The target is a DjlA co-chaperone N-terminal domain-containing protein from Candidatus Moduliflexota; the sequence may represent just one domain of it.

Target sequence: MKTPYSYLELAYLSMQIFANDGKVDMEELNKLLGIALRDNQIDEDEKKILQNIFAQVRQNEVNETVWERIHEIRKKYQF

The site is mostly helical. One side runs from target Met26 to Asn40 and includes the nonpolar Leu33 and Leu37. The other, from Asn63 to Lys76, is rich in glutamates and basic residues. The binder is an antibody Fv, numbered sequentially along each chain rather than by an antibody scheme.

Starting design: VH: EVQLQQSGAELARPGASVKLSCKASGYTDDYDPMQWVKQRPGQGLEWIGAIVPSSGYTRYIQNFKGKATLTADKSSSTAYMQLSSLASEDSAVYYCARDDYSTPFGTMAYWGQGTSVTVSS VL: DIVMTQSPASLSMAIGEKVTIRCITSTDILFYLNWYQQKPGEPPKLLISESNKRAPGVPSRFSSSGYGTDFVFTIENMLSEDVADYYCLQRFNYPYTFGGGTKLEIK

The two are predicted to dock like this:
């Protein structure tokens, strides 16, 4: 179930990733996804937050599994 | 619709190697992984590893590191698994299964028919 | 590696009865759990992905729910065609791991 705190948590995590040069590990990524996709759905505000986070991620700054999961999410939800 | 066609049954002696193939037909995305799964007679499913055809990047479960080698040929839409140093415990049916990340039903969404490998002296 | 504990290992049910199969994971996997059906002599078939999403063509009598570490798969009104082996799979992190399987038979 999504709450107003879901958007605040995502925004907070976005700011932490931005401050960390867009470096994200698998555990951080899974935390983001657990918040955004808890009910296996994504709304437009959450989609925008994830798009902004993923735009900061560079392929050479994350491991291949993280990159693969990001590719999966972009493809599944069309962003 | 994606269809996966696997190579035919293999009969091998202990210590030999075999190379299994899995050819995809229909639309596929080279960024979506091909998975490989082992099943011994009367036993459950055992995940071996995966390959991303576009990059060649592979992962293996520990038991299959050094045993299985995954490769892919994008031009022929064919993935391969080589099994080395065959022993009797390698006698099994081996499946390939393809992810399709364009749908929410994406992991191991399409399966080949399986290839039987029999290791006998 | 994430350990998947699937129960029961075998189950005999009469036609029309409710089938329940559990999958317990050794760590939190969010919703990243799939269910597969394997009929004798056939490859596995995806039934349910991401804890609760039925694959195309899968009858509504099949359902599943769960989040985190505890997942339940259900067949309402067992039919003879449901005789098969059933497996849960976690796809949260590599290496992927299957549950031990449940052999479902008609009583």
């Amino acid at each position: 179930m999504k709450t107003p705190y879901s958007y605040l948590e995502l925004a907070y995590l976005s700011m932490q990733i931005f401050a960390n040069d867009g470096k994200v590990d698998m555990e951080e990524l899974n935390k983001l996804l657990g918040i955004a996709l808890r009910d296996n759905q994504i709304d437009e505000d959450e989609k925008k937050i994830l798009q902004n986070i993923f735009a900061q991620v560079r392929q050479n700054e994350v491991n291949e599994t993280v990159w693969e999961r990001i590719h999966e999410i972009r493809k599944k939800y069309q962003f | 619709e994606v269809q996966l066609q696997q190579s035919g049954a293999e009969l091998a002696r202990p210590g030999a190697s075999v190379k299994l193939s899995c050819k995809a037909s229909g639309y596929t995305d080279d960024y979506d992984p091909m998975q490989w799964v082992k099943q011994r007679p009367g036993q459950g499913l055992e995940w071996i590893g995966a390959i991303v055809p576009s990059s060649g990047y592979t992962r293996y479960i520990q038991n299959f590191k050094g045993k299985a080698t995954l490769t892919a040929d994008k031009s022929s839409s064919t993935a391969y698994m080589q099994l080395s140093s065959l022993a009797s415990e390698d006698s099994a049916v081996y499946y390939c299964a393809r992810d399709d990340y364009s749908t929410p039903f994406g992991t191991m969404a399409y399966w080949g028919q399986g290839t039987s490998v029999t290791v006998s002296s | 590696d994430i350990v998947m504990t699937q129960s029961p290992a075998s189950l005999s049910m009469a036609i029309g009865e409710k089938v329940t199969i559990r999958c317990i994971t050794s760590t939190d996997i969010l919703f990243y759990l799939n269910w597969y059906q394997q009929k004798p002599g056939e490859p596995p078939k995806l039934l349910i992905s991401e804890s609760n999403k039925r694959a195309p063509g899968v009858p509504s009598r099949f359902s599943s729910s769960g989040y985190g570490t505890d997942f339940v798969f259900t067949i309402e009104n067992m039919l003879s065609e449901d005789v098969a082996d059933y497996y849960c799979l976690q796809r949260f992190n590599y290496p992927y791991t299957f549950g031990g399987g449940t052999k479902l038979e008609i009583k």

All structures and binding effects described here are computed, not measured. Each round is compared with the working design, the best one up to that point.

## Round 1: CDRs H1, H2 and L1

Heavy-chain Asp29 to Glu and Tyr57 to Arg are combined with light-chain Phe31 to Tyr and Tyr32 to Arg. Predicted binding is far weaker, and the starting design stays.

The original residues meet target Lys75, Glu64, Leu37 and Arg69, respectively. The variant cannot be placed reliably, so its contacts are unknown, though an arginine beside target Arg69 could be repelled.

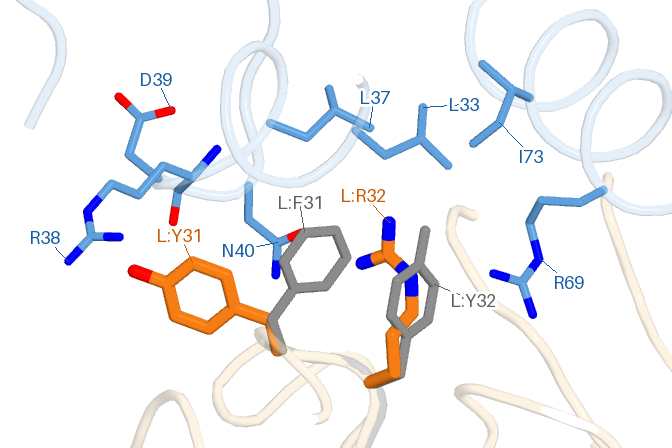
Light-chain Tyr32 to Arg and Phe31 to Tyr, overlaid on the earlier pose near target Leu37 and Arg69, with old side chains gray, new ones orange and target residues blue. Here and below, any dashes link polar atoms that lie close in one sampled model; some don't hold up in repeat predictions, and the text doesn't count them.

## Round 2: CDRs H2 and L2

The replacements are heavy-chain Val52 to Asn and light-chain Lys53 to Gln. They give a predicted gain and enter the working design.

Valine only grazes target Glu68, whereas asparagine packs against it and donates a hydrogen bond, plausibly a better match for a carboxylate. Gln53 gives up the lysine's bond to the backbone of target Asn40. Elsewhere, heavy-chain Asp29 and Tyr31 gain hydrogen bonds to target His71 and Glu64.

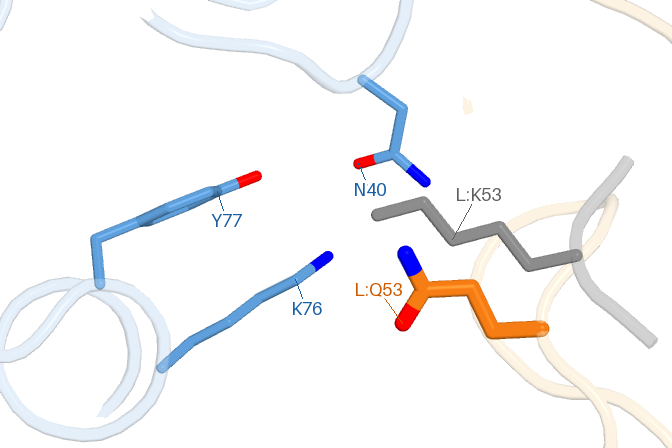
Light-chain Lys53 to Gln, with target Asn40, Lys76 and Tyr77.

## Round 3: CDR L1

With light-chain Phe31 to Leu and Tyr32 to Phe, the variant outperforms the working design in silico. Both are carried forward.

Leu31 keeps the packing on target Leu37. Without its hydroxyl, the ring at position 32 trades target Arg69 for Leu33, a nonpolar pairing that may explain the improvement.

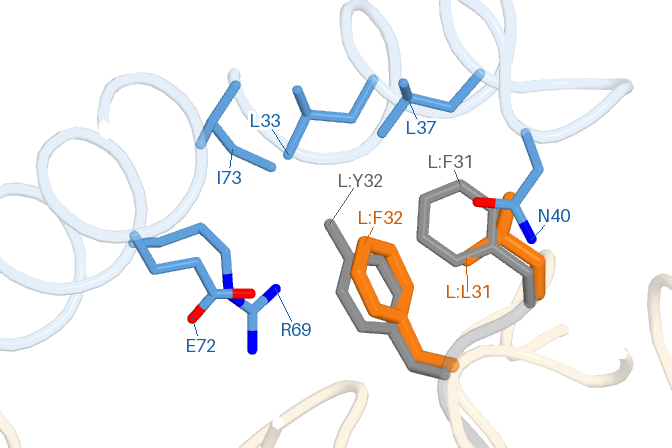
Light-chain Tyr32 to Phe and Phe31 to Leu, with target Leu33, Leu37 and Arg69.

## Round 4: CDRs H1 and H3

Heavy-chain Asp32 to Arg comes with heavy-chain Thr103 to Ser. Predicted affinity is much lower, and neither is kept.

Asp32 forms a salt bridge with target Lys75, while arginine finds no stable partner. Position 103 only brushes target Lys76 either way, so the charge reversal near a lysine is the likelier cause.

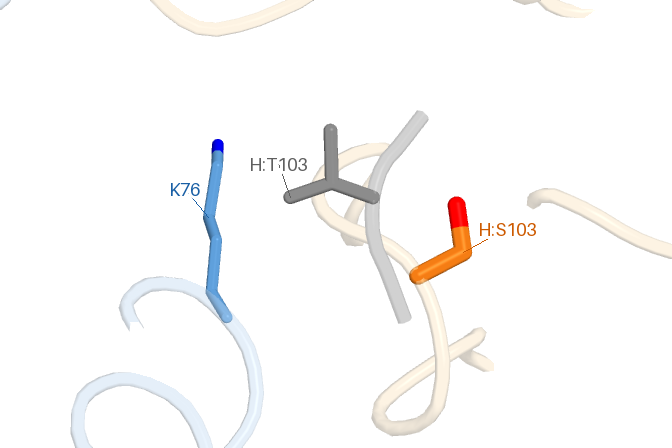
Heavy-chain Thr103 to Ser, beside target Lys76.

## Round 5: CDRs H1, H2 and L1

This round makes heavy-chain Asp29 to Glu, Asp32 to Glu and Tyr57 to His, plus light-chain Leu31 to Ile. The set is computed to be unfavorable and is dropped.

Glu32 preserves the salt bridge to target Lys75, and Ile31 still packs on target Leu37. Glu29, however, loses the aspartate's salt bridge to Lys75 and hydrogen bond to target His71, suggesting that length matters as well as charge. His57 holds target Glu64 but no longer reaches Thr65.

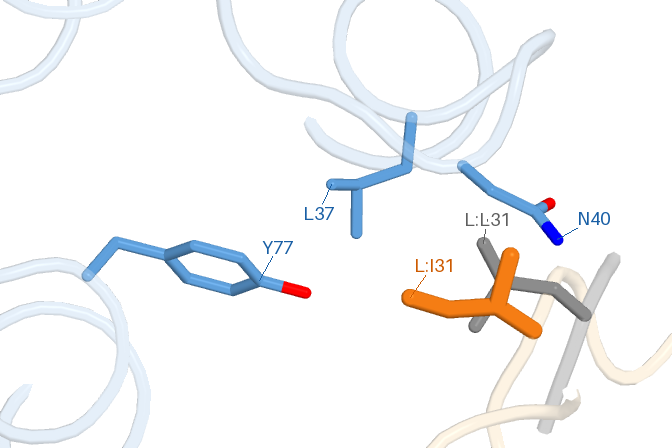
Light-chain Leu31 to Ile, with target Leu37, Asn40 and Tyr77.

## Round 6: CDRs H3, L1 and L3

Heavy-chain Thr107 to Ser joins light-chain Leu31 to Gln, Arg91 to His and Asn93 to Leu. Predicted binding is stronger, and all four pass into the working design.

Gln31 exchanges packing on target Leu37 for a hydrogen bond to the backbone of Gly34, which has no side chain to shield it. Leu93 packs on target Met26 and Glu27, where asparagine hardly reached Met26. His91 sheds the arginine's salt bridge to target Glu72 and backbone bond to Arg69, but also its like-charge proximity to Arg69. Position 107 has no lasting contact in either form. The gain comes despite heavy-chain Asp32 losing its bridge to target Lys75, and no single replacement can be credited.

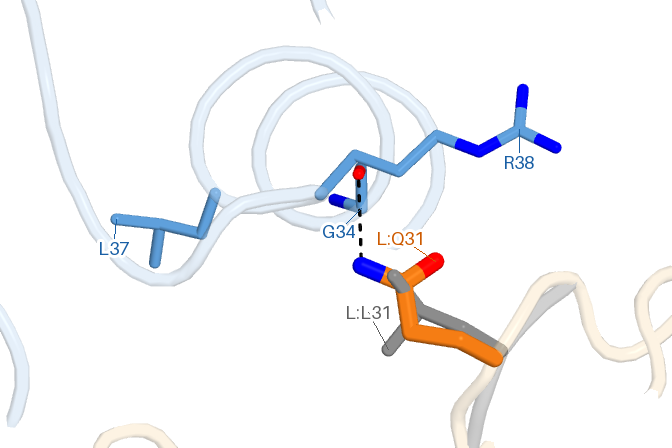
Light-chain Leu31 to Gln near target Gly34, Leu37 and Arg38, with the old binder overlaid on the new pose.

## Round 7: CDRs H3 and L1

Heavy-chain Asp99 to Tyr and light-chain Phe32 to Met bring a predicted loss, leaving the working design unchanged.

Tyr99 turns a like-charge approach to target Glu72 into a hydrogen bond and packing, which looks helpful. But Phe32, now lying against target Asn30 and Gly34, gives way to a methionine that holds only Asn30. A flat ring may cover this helix surface better than a flexible chain.

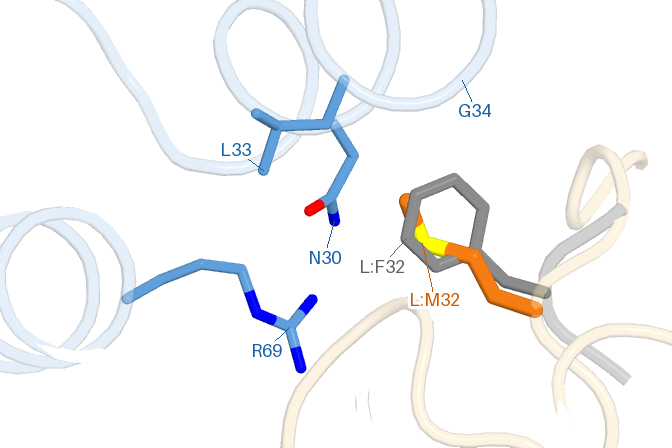
Light-chain Phe32 to Met, with target Asn30, Leu33 and Gly34.

## Round 8: CDRs H3 and L3

Pairing heavy-chain Gly106 to Leu with light-chain Tyr94 to Trp produces a large predicted loss. The pair is discarded.

Leu106 loses the glycine's faint contact with target Lys76, and Trp94 only skims target Thr65, where tyrosine packed. Heavy-chain CDR1 also loses contacts with target Trp67, His71 and Lys75, so the extra bulk may disturb the wider fit.

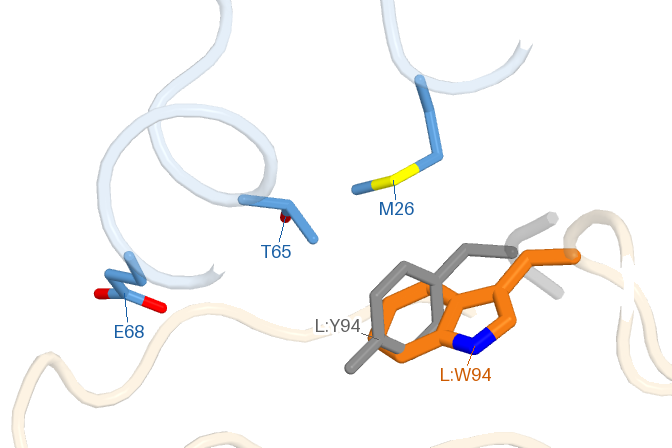
Light-chain Tyr94 to Trp, with target Met26, Thr65 and Glu68.

## Round 9: CDRs H1 and L1

The variant with heavy-chain Pro33 to Lys and light-chain Phe32 to Arg underperforms in silico and is set aside.

The pose shifts. Lys33 makes a salt bridge to target Glu72, where proline merely grazed Glu68. Arg32 leaves target Asn30 and Gly34 and lies against Arg69, so repulsion and lost ring packing may outweigh the new bridge.

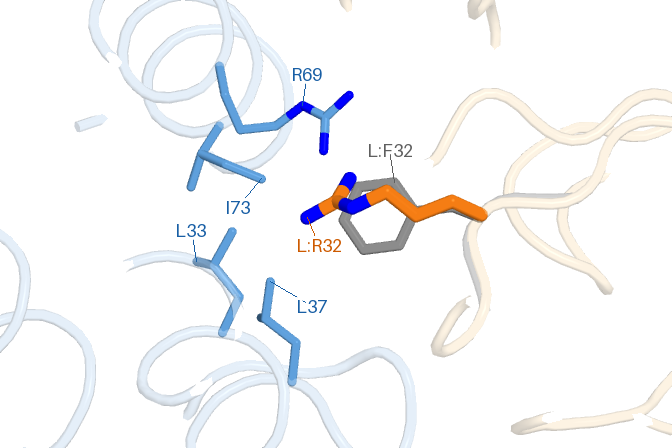
Light-chain Phe32 to Arg near target Leu33, Leu37 and Arg69, with the old binder overlaid on the new pose.

## Round 10: CDRs H1, H2 and L3

Heavy-chain Tyr27 to Glu, Asp29 to Ser and Arg59 to Thr accompany light-chain Leu93 to Lys. Predicted affinity falls steeply, and the working design stands.

The pose moves, and the new heavy-chain residues all lack steady contacts. Gone are the bonds from Tyr27 to target Lys75, from Asp29 to His71 and Lys75, and from Arg59 to Glu68. Lys93 keeps target Glu27 but loses Met26. Removing charge pairs at both ends of this target helix probably contributes.

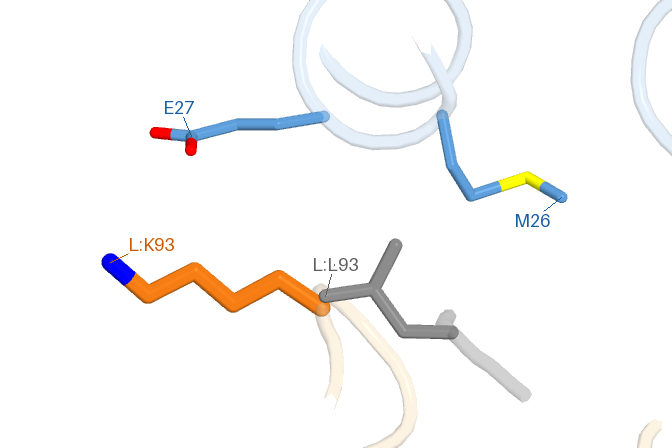
Light-chain Leu93 to Lys, with target Met26 and Glu27.

## Round 11: CDRs H2, H3 and L1

Here the replacements are heavy-chain Tyr57 to Asp, Tyr101 to Val and Gly106 to Asn, with light-chain Leu30 to Thr. They are computed to be strongly unfavorable, and none is retained.

No dependable pose emerges. In the working design, Tyr57 bonds to target Asn63 and packs on Glu64 and Thr65, Tyr101 rests on target Lys75, and Leu30 covers target Lys31 and Gly34. Smaller side chains probably forfeit that packing, and Asp57 would put an acid near target Glu64.

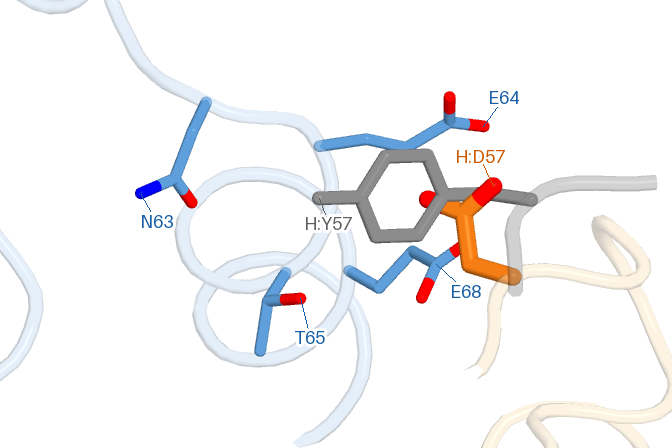
Heavy-chain Tyr57 to Asp, with target Asn63, Glu64, Thr65 and Glu68.

## Round 12: CDRs H1, H2 and L3

Heavy-chain Pro33 to Leu and Arg59 to Asn are tried with light-chain Leu93 to Ala and Tyr96 to Trp. Predicted binding is much weaker, so the set is rejected.

Short, neutral Asn59 loses the salt bridge to target Glu68 and most of the contact with Thr65. Ala93 falls short of target Met26 and Glu27. The larger residues at 33 and 96 remain marginal to the interface and seem to offer no compensation.

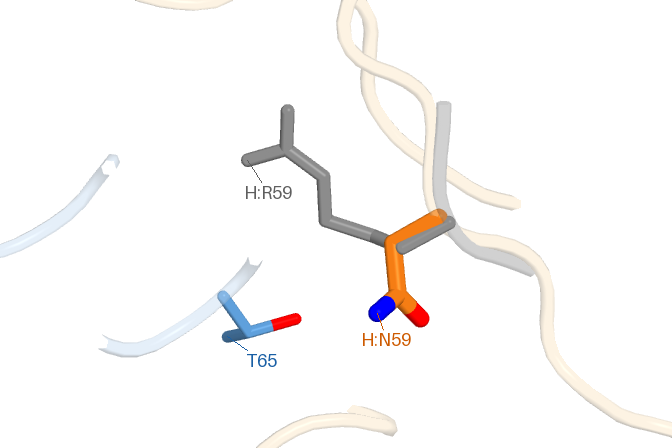
Heavy-chain Arg59 to Asn beside target Thr65, with the old binder overlaid on the new pose.

## Round 13: CDRs H3 and L3

After heavy-chain Pro104 to Leu and light-chain Leu93 to Met, predicted affinity is lower. Neither is adopted.

Leu104 gives up the proline's packing on target Asn40, and Met93 holds target Met26 but not Glu27. Heavy-chain Phe105 also leaves target Leu33, hinting that proline helps position the loop.

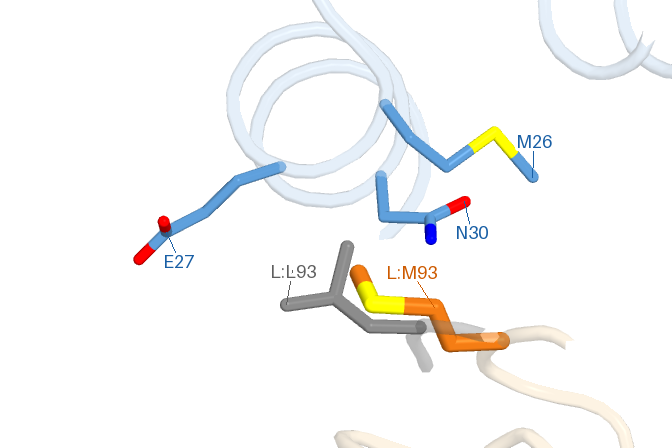
Light-chain Leu93 to Met, with target Met26, Glu27 and Asn30.

## Round 14: CDRs H1, H3 and L1

Heavy-chain Tyr31 to Trp, Pro33 to His and Pro104 to Tyr go in with light-chain Gln31 to Ser. The result is a predicted loss, and the working design remains.

In a shifted pose, Trp31 keeps the packing on target Trp67, Glu68 and His71 but lacks the tyrosine's hydrogen bond to Glu64. His33 gains a bond to target Glu68, Tyr104 leaves target Asn40, and Ser31 bonds to Asn40 instead of Gly34. These mixed changes do not single out a cause.

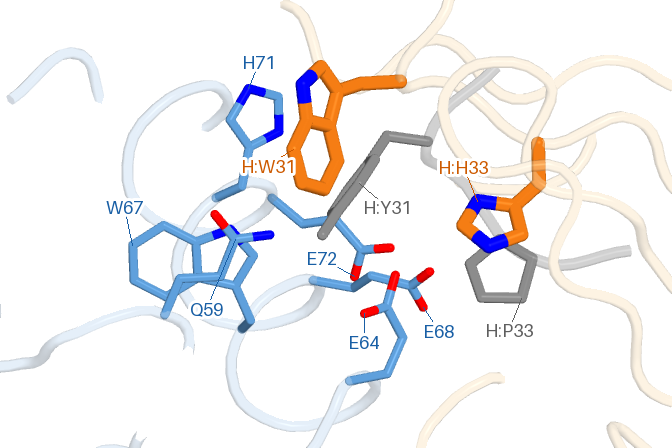
Heavy-chain Tyr31 to Trp and Pro33 to His, with target Glu64, Trp67, Glu68 and His71.

## Round 15: CDRs H1, H3, L1 and L3

Heavy-chain Tyr31 to Asp and Phe105 to Val are combined with light-chain Phe32 to Tyr and Leu93 to Asn. This variant underperforms in silico and is not kept.

Asp31 bridges to target Lys75 but abandons the tyrosine's contacts from Glu64 to His71. Val105 meets target Arg69, Lys76 and Tyr77 in place of the nonpolar Leu33, Leu37 and Ile73. Tyr32 adds backbone bonds to target Asn30 and Gly34, while Asn93 loosens from target Met26 and Glu27. The new polar contacts apparently do not repay the lost packing.

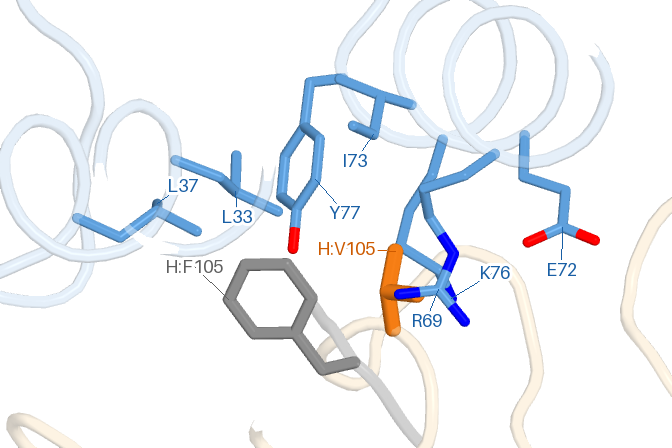
Heavy-chain Phe105 to Val, with target Leu33, Leu37, Ile73 and Lys76.

## The resulting design

The best design comes from round 6 and includes the replacements of rounds 2 and 3. Its predicted binding is far stronger than at the start, and its interface is modelled with confidence.

Final design: VH: EVQLQQSGAELARPGASVKLSCKASGYTDDYDPMQWVKQRPGQGLEWIGAINPSSGYTRYIQNFKGKATLTADKSSSTAYMQLSSLASEDSAVYYCARDDYSTPFGSMAYWGQGTSVTVSS VL: DIVMTQSPASLSMAIGEKVTIRCITSTDILQFLNWYQQKPGEPPKLLISESNQRAPGVPSRFSSSGYGTDFVFTIENMLSEDVADYYCLQHFLYPYTFGGGTKLEIK

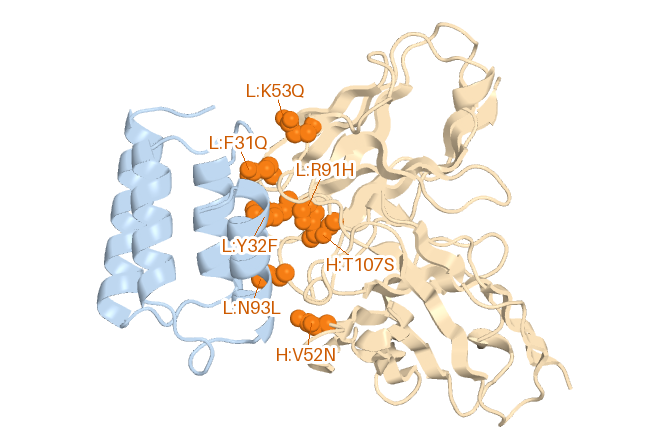
The whole final complex, with the target pale blue, the binder pale orange and side chains that differ from the start as orange spheres.

## What the target wants

Replacements always come in groups, so preferences at single positions are inferences. Along target Asn63 to Lys75, the predictions favor matched polar partners: heavy-chain Asp29 for His71 and Lys75, and heavy-chain Asn52 and Arg59 for Glu68. Heavy-chain tyrosines at 27, 31, 57 and 101 add hydrogen bonds or broad packing.

On the other side, they favor an aromatic heavy-chain Phe105 on target Leu33, Leu37 and Ile73, with Pro104 beside it. In the light chain, they favor Phe32 over target Asn30 and Gly34, an amide at 31 for the Gly34 backbone, and Leu93 against target Met26 and Glu27.

The predictions argue against arginine at position 32 of either chain, near target Arg69 or Lys75, against extra bulk at heavy-chain 106 together with light-chain 94, and against trading established packing for an isolated hydrogen bond or salt bridge.